# Substitutions in a minibinder against a clostridial thioredoxin-like protein

The binder covers a largely hydrophobic surface on its target, a thioredoxin-like fold domain-containing protein from Clostridia. A helix presents isoleucine, lysine and alanine side chains, and the following loop adds leucine, methionine and threonine. Nothing here has been measured: the structures and all effects on binding are computed predictions.

Target sequence: MNIKVLGSGCMKCNKLEELVKEVVGEMGVDAKIEKITDIKEIAKTGILMTPGLVIDNEVKASGKLPSKAEVTQMITSVLAK

Starting sequence of the 80-residue minibinder: GLPPSSPEERAVVRLQIRLAERELRRASSVRAAREVVAQLAENVALADPNKLEVARRIARRLRGEDPRRVFREEKPVLLQ

The two are predicted to dock like this:
Amino acid sequence: MNIKVLGSGCMKCNKLEELVKEVVGEMGVDAKIEKITDIKEIAKTGILMTPGLVIDNEVKASGKLPSKAEVTQMITSVLAK
Amino acid sequence: GLPPSSPEERAVVRLQIRLAERELRRASSVRAAREVVAQLAENVALADPNKLEVARRIARRLRGEDPRRVFREEKPVLLQ
């Protein structure tokens, strides 16, 4: 599972990265977590508003900080595929 | 001076502008619109060094002007 946290390091972007690491650790999921700050790479995902959350190449969130429960559900949904 | 913008840099800027237009159509308040235009300016400055000064001008204008007007007036400059 590949998880990308997109953004330039704003407060919400840092909180999202920490939240993702927390959920992945609690669930025991084998996931590669990357922080992407390169605007050219962010633009290729088709988002403008950061923070962005992309799981296995699918945009799950943009411009808002999802809750811990929402992140857990997103990861669970990807695992069920 | 700076070298001319590359085709890739121009394409990223154009995509970001189209995404900003979409987000502005969705924005229901002046604050939401300002956030969209501010994010656009930041992204364009990072994507294309030749747009740094126009991006800074956008940020300054957002402090006191209608964000939709700022976007409308600066869009042609961003597309150069």
């Amino acid at each position: 599972m590949n998880i990308k946290v997109l953004g330039s390091g704003c407060m919400k972007c840092n909180k999202l990265e920490e939240l993702v690491k927390e959920v992945v650790g609690e669930m025991g999921v084998d996931a590669k977590i990357e922080k992407i700050t390169d605007i050219k790479e962010i633009a290729k995902t088709g988002i403008l508003m950061t923070p962005g959350l992309v799981i296995d190449n699918e945009v799950k969130a943009s411009g808002k900080l999802p809750s811990k429960a929402e992140v857990t559900q997103m990861i669970t949904s990807v695992l069920a595929k | 001076g700076l070298p001319p913008s590359s085709p890739e840099e121009r394409a990223v800027v154009r995509l970001q502008i189209r995404l900003a237009e979409r987000e502005l159509r969705r924005a229901s308040s002046v604050r939401a619109a300002r956030e969209v235009v501010a994010q656009l300016a930041e992204n364009v400055a990072l994507a294309d060094p030749n747009k740094l000064e126009v991006a800074r001008r956008i940020a300054r204008r957002l402090r006191g002007e209608d964000p939709r007007r700022v976007f409308r007036e600066e869009k042609p400059v961003l597309l150069q």

In binder helix 1, Glu8 and Val12 lie against target Lys40, Leu15 meets target Ala43, and Leu19 and Glu23 follow the target loop from Gly46 to Met49. Helix 2 also reaches this loop through Gln39 and Leu40, and gathers Asn43, Leu46 and Ala47 around target Ile39. Each mutant is made from, and compared with, the best design so far, called the incumbent.

## 1. Positions 23 and 46

Leucine in place of Glu23, with isoleucine in place of Leu46, is predicted to impair binding severely. In the incumbent, Glu23 rests against target Leu48 and Met49, and Leu46 against target Ile39. The mutant cannot be placed reliably on the target, although both new side chains are hydrophobic like these partners. Neither substitution can be blamed individually, and both are discarded.

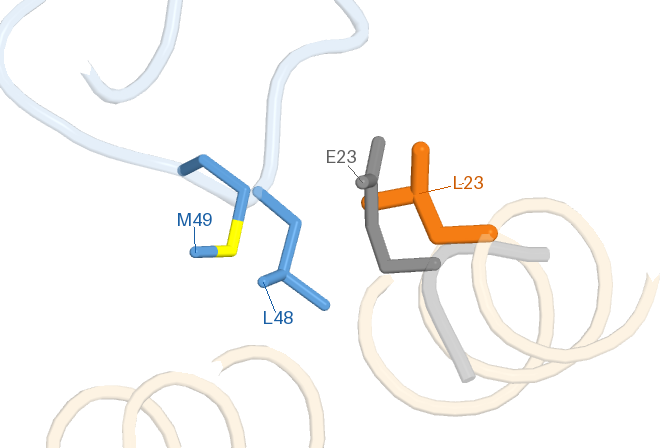
Leucine in place of Glu23 beside target Leu48 and Met49, with the old side chain gray, the new one orange and target residues blue. Dashes in these pictures mark polar contacts in a single prediction; the text counts only contacts that most of the models share.

## 2. Position 23

With aspartate in place of Glu23 alone, predicted affinity decreases sharply. No dependable binding orientation remains. Aspartate keeps the charge but is one methylene shorter, which suggests that glutamate's reach toward target Leu48 and Met49 matters. The starting design remains the incumbent.

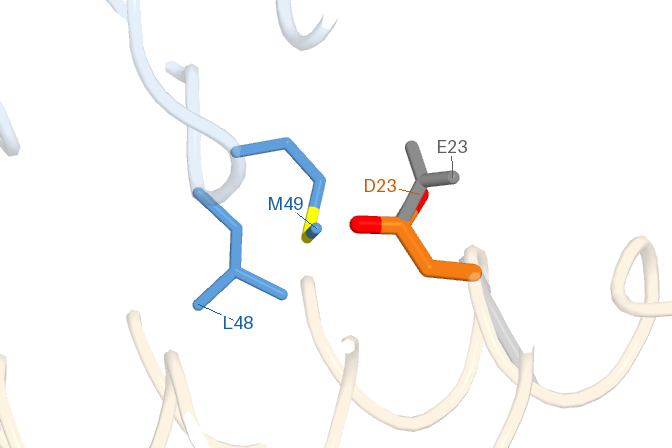
Aspartate in place of Glu23, overlaid on the earlier pose, with target Leu48 and Met49.

## 3. Position 39

Methionine in place of Gln39 gives a poorer predicted binder. It preserves the packing against target Leu48 and Met49 but lacks glutamine's hydrogen bond to target Thr50, and binder Leu40 loses touch with target Leu48. This site seems to suit a side chain that both packs and offers a polar tip, so Gln39 is worth noting as more than a hydrophobic contact. It is retained.

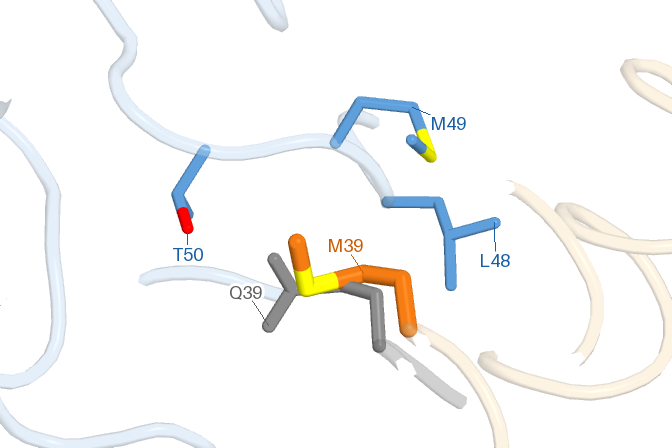
Methionine in place of Gln39, with target Leu48, Met49 and Thr50.

## 4. Position 46

Glutamine in place of Leu46 is predicted to improve binding. Both side chains lie against target Ile39, so that contact does not explain the gain. An amide may be better suited to a position that also borders polar target residues such as Ser8 and Thr37. This mutant becomes the incumbent.

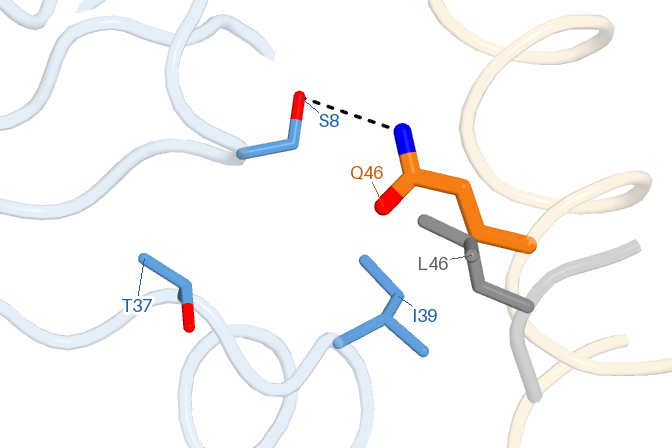
Glutamine in place of Leu46, with target Ser8, Thr37 and Ile39.

## 5. Positions 8 and 19

Aspartate in place of Glu8 and threonine in place of Leu19 leave predicted affinity about the same. Asp8 forms a salt bridge with target Lys40 where Glu8 simply packed, and position 19 shifts from target Gly46 to Ile47 and Leu48. Elsewhere in the binder, Gln16 gains contact with target Ala43, but Glu23 leaves target Leu48 and Gln39 loses its hydrogen bonding to target Thr50. Gains and losses may cancel, and neither substitution is kept.

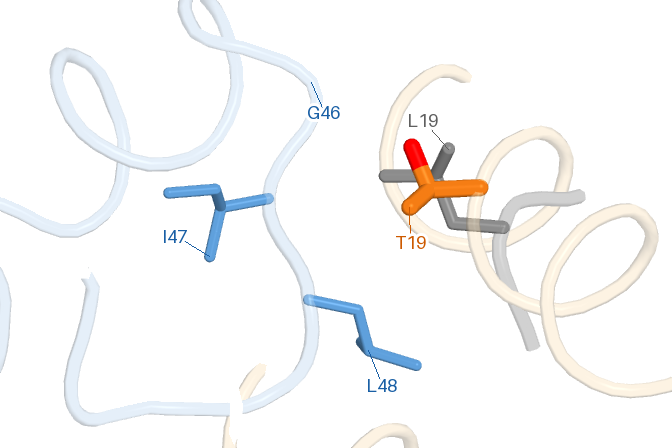
Threonine in place of Leu19, with target Gly46, Ile47 and Leu48.

## 6. Positions 47 and 76

With valine in place of Ala47 and alanine in place of Pro76, predicted affinity increases. Position 47 still meets target Ile39, now with a larger hydrophobic group, while position 76 in helix 4 has no persistent target contact before or after. Binder Leu19 gains contact with target Ala43, and Asn43 gives up a hydrogen bond to the target Leu48 backbone. Fuller packing is a plausible cause, though Ala76 could contribute through the binder's fold. Both substitutions carry forward.

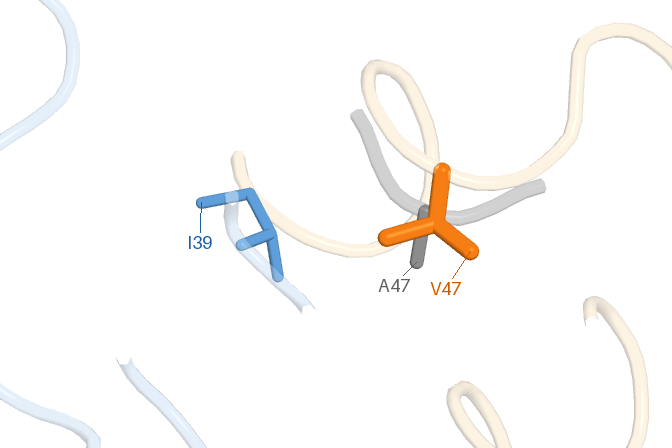
Valine in place of Ala47, with target Ile39.

## 7. Positions 23 and 69

Aspartate in place of Glu23, combined with glutamate in place of Arg69, yields a far poorer predicted binder. The modelled complex becomes uncertain. Arg69, in helix 4, has no lasting contact with the target, whereas Glu23 covers target Leu48 and Met49. Asp23 was enough to cause a similar loss in mutant 2 and probably accounts for this one. The incumbent stands.

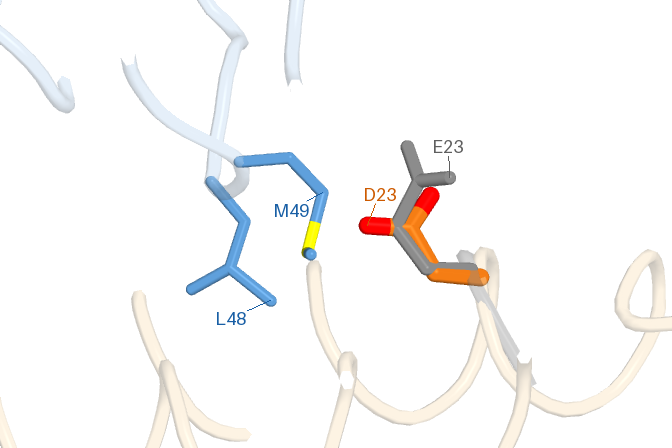
Aspartate in place of Glu23, superposed on the earlier pose, near target Leu48 and Met49.

## 8. Positions 22 and 36

Histidine in place of Arg22 and arginine in place of Val36 are predicted to impair binding greatly. In the incumbent, Arg22 of helix 1 hydrogen-bonds to the backbone of target Gly46, and Val36 of helix 2 touches target Met49. The mutant finds no convincing placement and is dropped. Histidine may be too short to reach the backbone, or arginine too bulky and charged beside the methionine.

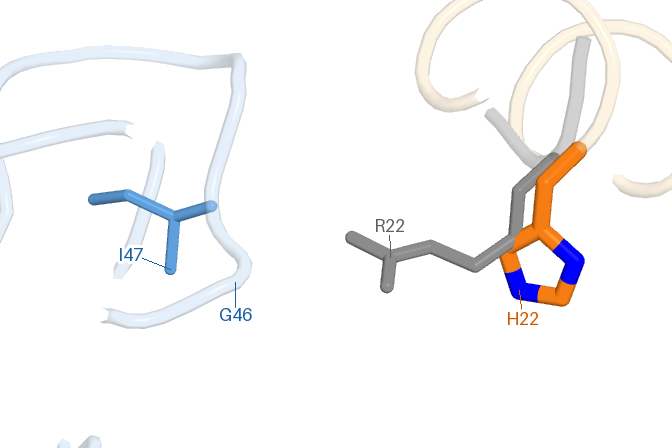
Histidine in place of Arg22, overlaid on the earlier pose, with target Gly46 and Ile47.

## 9. Positions 16 and 47

Leucine in place of Gln16, together with tryptophan in place of Val47, makes a better predicted binder. Leu16 in helix 1 keeps glutamine's contact with target Ile39 and makes it nonpolar. Trp47 also retains target Ile39 and extends to Lys40, whose aliphatic stem can accommodate an aromatic ring. Binder Leu19 loses contact with target Leu48. More complete burial of the isoleucine may explain the gain, but the two contributions cannot be separated. The pair enters the incumbent.

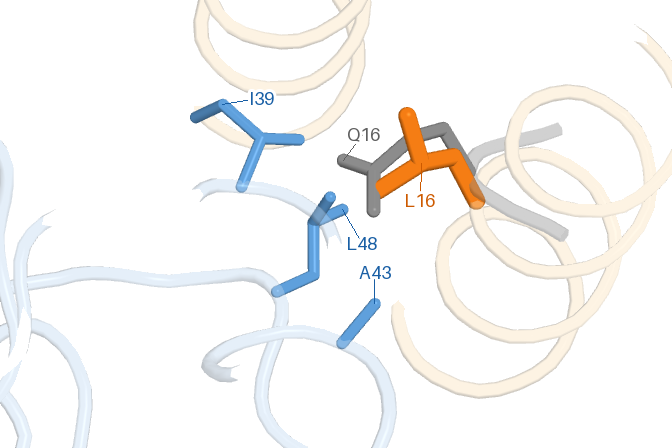
Leucine in place of Gln16, with target Ile39, Ala43 and Leu48.

## 10. Positions 22 and 47

With tyrosine in place of Arg22 and methionine in place of Trp47, predicted affinity decreases steeply. The substitutions remove both the arginine that bonds to the target Gly46 backbone and the ring that spans target Ile39 and Lys40. Either loss could matter, and the mutant's position is too uncertain to reveal new contacts. Neither is adopted.

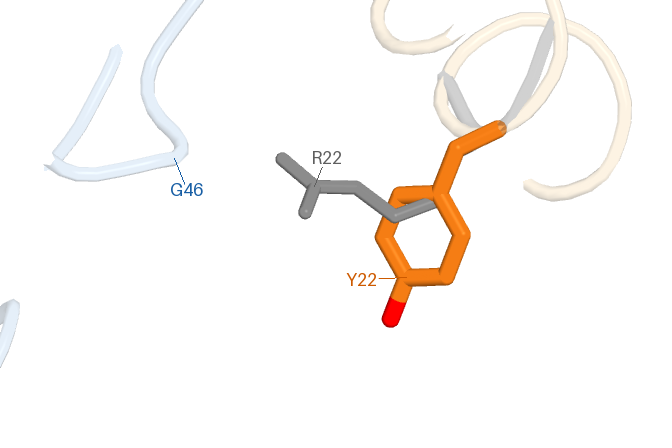
Tyrosine in place of Arg22, superposed on the earlier pose, with target Gly46.

## 11. Positions 22 and 40

The mutant with histidine in place of Arg22 and arginine in place of Leu40 is a much poorer predicted binder. It has no well-defined bound arrangement and is set aside. Losing the bond from Arg22 to target Gly46 is again a possible cause. Binder Leu40 only grazes target Leu48, but a charge beside that nonpolar group could also be costly.

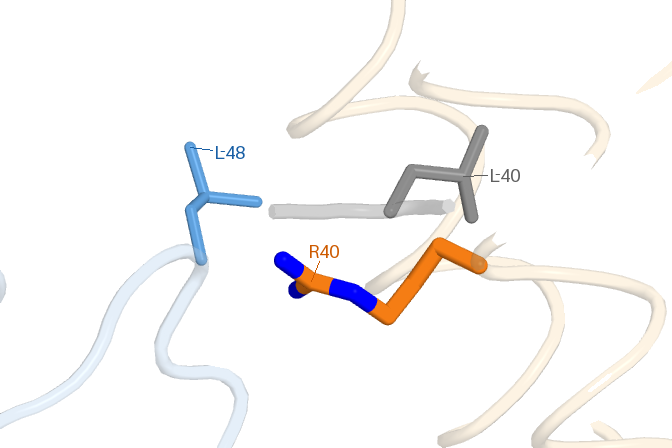
Arginine in place of Leu40, with target Leu48.

## 12. Positions 39 and 40

Arginine in place of Gln39 and tyrosine in place of Leu40 are predicted to impair binding drastically. The incumbent's Gln39 lies along target Leu48 and Met49 and hydrogen-bonds to the side chain and backbone of target Thr50. No reliable complex emerges for the mutant, perhaps because the larger side chains crowd this loop or disrupt those bonds. The incumbent is unchanged.

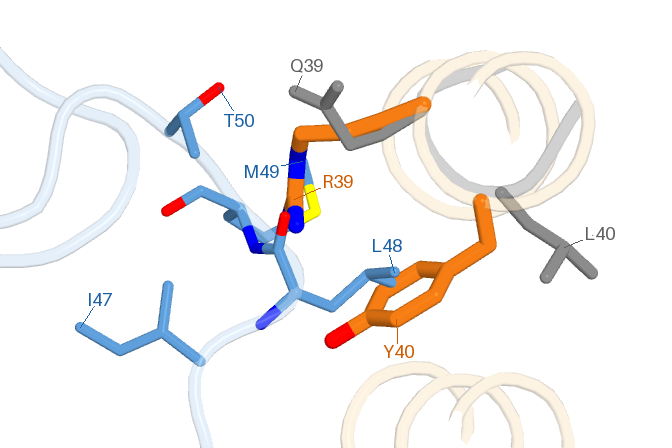
Arginine in place of Gln39 and tyrosine in place of Leu40, overlaid on the earlier pose, with target Ile47 to Thr50.

## 13. Position 43

Glutamine in place of Asn43 decreases predicted affinity. The longer amide still touches target Ile39 and adds a hydrogen bond to the target Leu48 backbone, but binder Gln39 loses its bond to the target Thr50 side chain. As in mutant 3, that loss accompanies a poorer prediction, and the new bond apparently does not compensate. Asn43 stays.

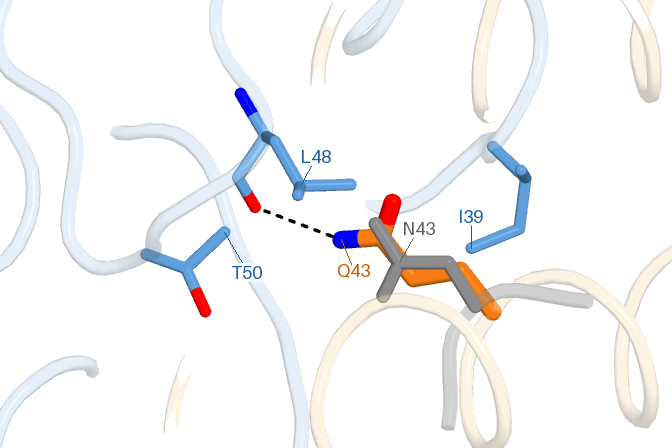
Glutamine in place of Asn43, with target Ile39, Leu48 and Thr50.

## 14. Position 16

Glutamate in place of Leu16 produces a far poorer predicted binder. Leucine sits against target Ile39, whereas the mutant cannot be positioned with confidence. Earlier incumbents accommodate glutamine here, so the likely problem is burying a negative charge, more than size or polarity. Leu16 is kept.

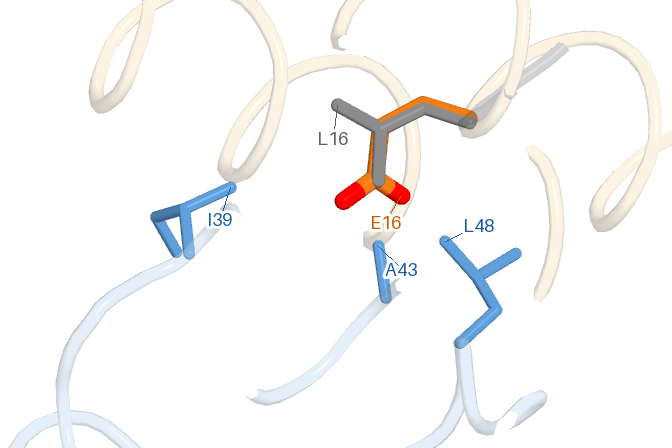
Glutamate in place of Leu16, superposed on the earlier pose, with target Ile39, Ala43 and Leu48.

## 15. Position 16

With valine in place of Leu16, predicted binding is essentially unchanged. Valine exchanges leucine's packing against target Ile39 for glancing contacts with target Ile39, Ala43 and Leu48, while binder Gln46 gains a hydrogen bond to the target Thr37 backbone. A smaller nonpolar residue appears tolerable here, but the mutant does not displace the incumbent.

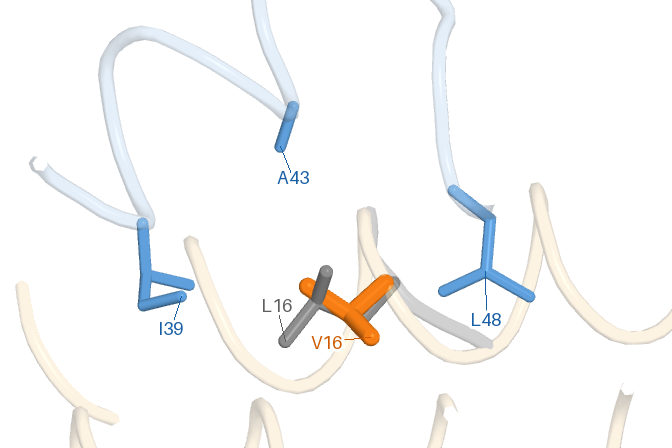
Valine in place of Leu16, with target Ile39, Ala43 and Leu48.

## 16. Positions 16 and 43

Alanine in place of Leu16, paired with aspartate in place of Asn43, is predicted to impair binding severely. Both original residues touch target Ile39, and without them no trustworthy binding mode is found. Alanine may leave a cavity, while aspartate may bring a charge against the hydrophobic patch. Their effects are not separated, and both are rejected.

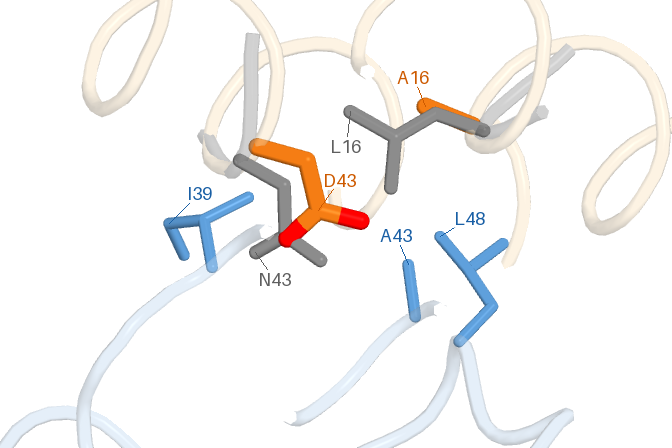
Alanine in place of Leu16 and aspartate in place of Asn43, overlaid on the earlier pose, with target Ile39, Ala43 and Leu48.

## 17. Positions 40 and 46

With lysine in place of Leu40 and arginine in place of Gln46, predicted affinity decreases greatly. In the incumbent, Leu40 brushes target Leu48, and Gln46 both touches target Ile39 and hydrogen-bonds to target Ser8. The mutant's placement is unresolved. Positive charge near the hydrophobic patch, or loss of the serine bond, could be responsible. Neither substitution is retained.

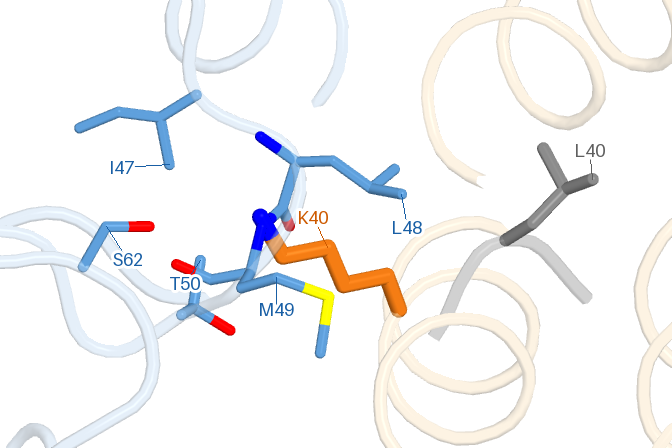
Lysine in place of Leu40, superposed on the earlier pose, with target Ile47 to Thr50 and Ser62.

## The final design and what the target favors

Mutant 9 is the best design overall and a far better predicted binder than the start, from which it differs by Leu16, Gln46, Trp47 and Ala76.

Final sequence: GLPPSSPEERAVVRLLIRLAERELRRASSVRAAREVVAQLAENVAQWDPNKLEVARRIARRLRGEDPRRVFREEKAVLLQ

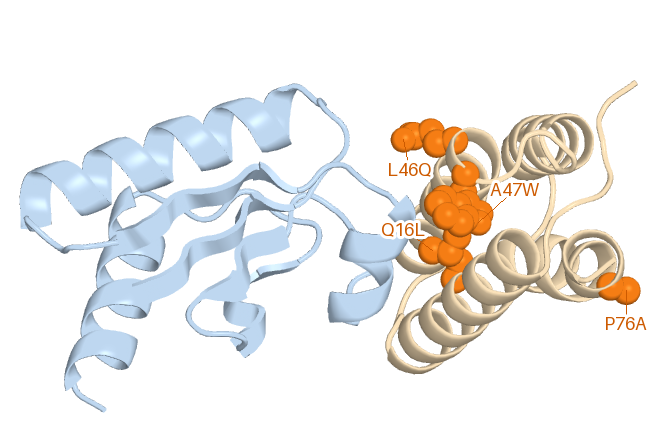
The final complex, with the target pale blue, the binder pale orange and side chains that differ from the start as orange spheres.

The predictions favor surrounding target Ile39 with uncharged binder side chains: leucine or valine at 16, asparagine at 43, glutamine at 46, where it also reaches target Ser8, and probably a large hydrophobic residue such as tryptophan at 47. Binder Glu8, Val12, Leu15 and Leu19 complete the cover of target Lys40 and Ala43.

Along the target loop, they favor binder Glu23 for its reach and Gln39 for packing combined with hydrogen bonding to target Thr50. Binder Arg22, bonded to the target Gly46 backbone, and the nonpolar Val36 and Leu40 also appear worth keeping, although each is changed only alongside another position. The predictions disfavor shortening Glu23, lengthening Asn43, sacrificing the bond to target Thr50 and placing a negative charge at 16. Less certainly, they argue against new charges at binder positions 36, 39, 40, 43 and 46, which adjoin the target's hydrophobic patch.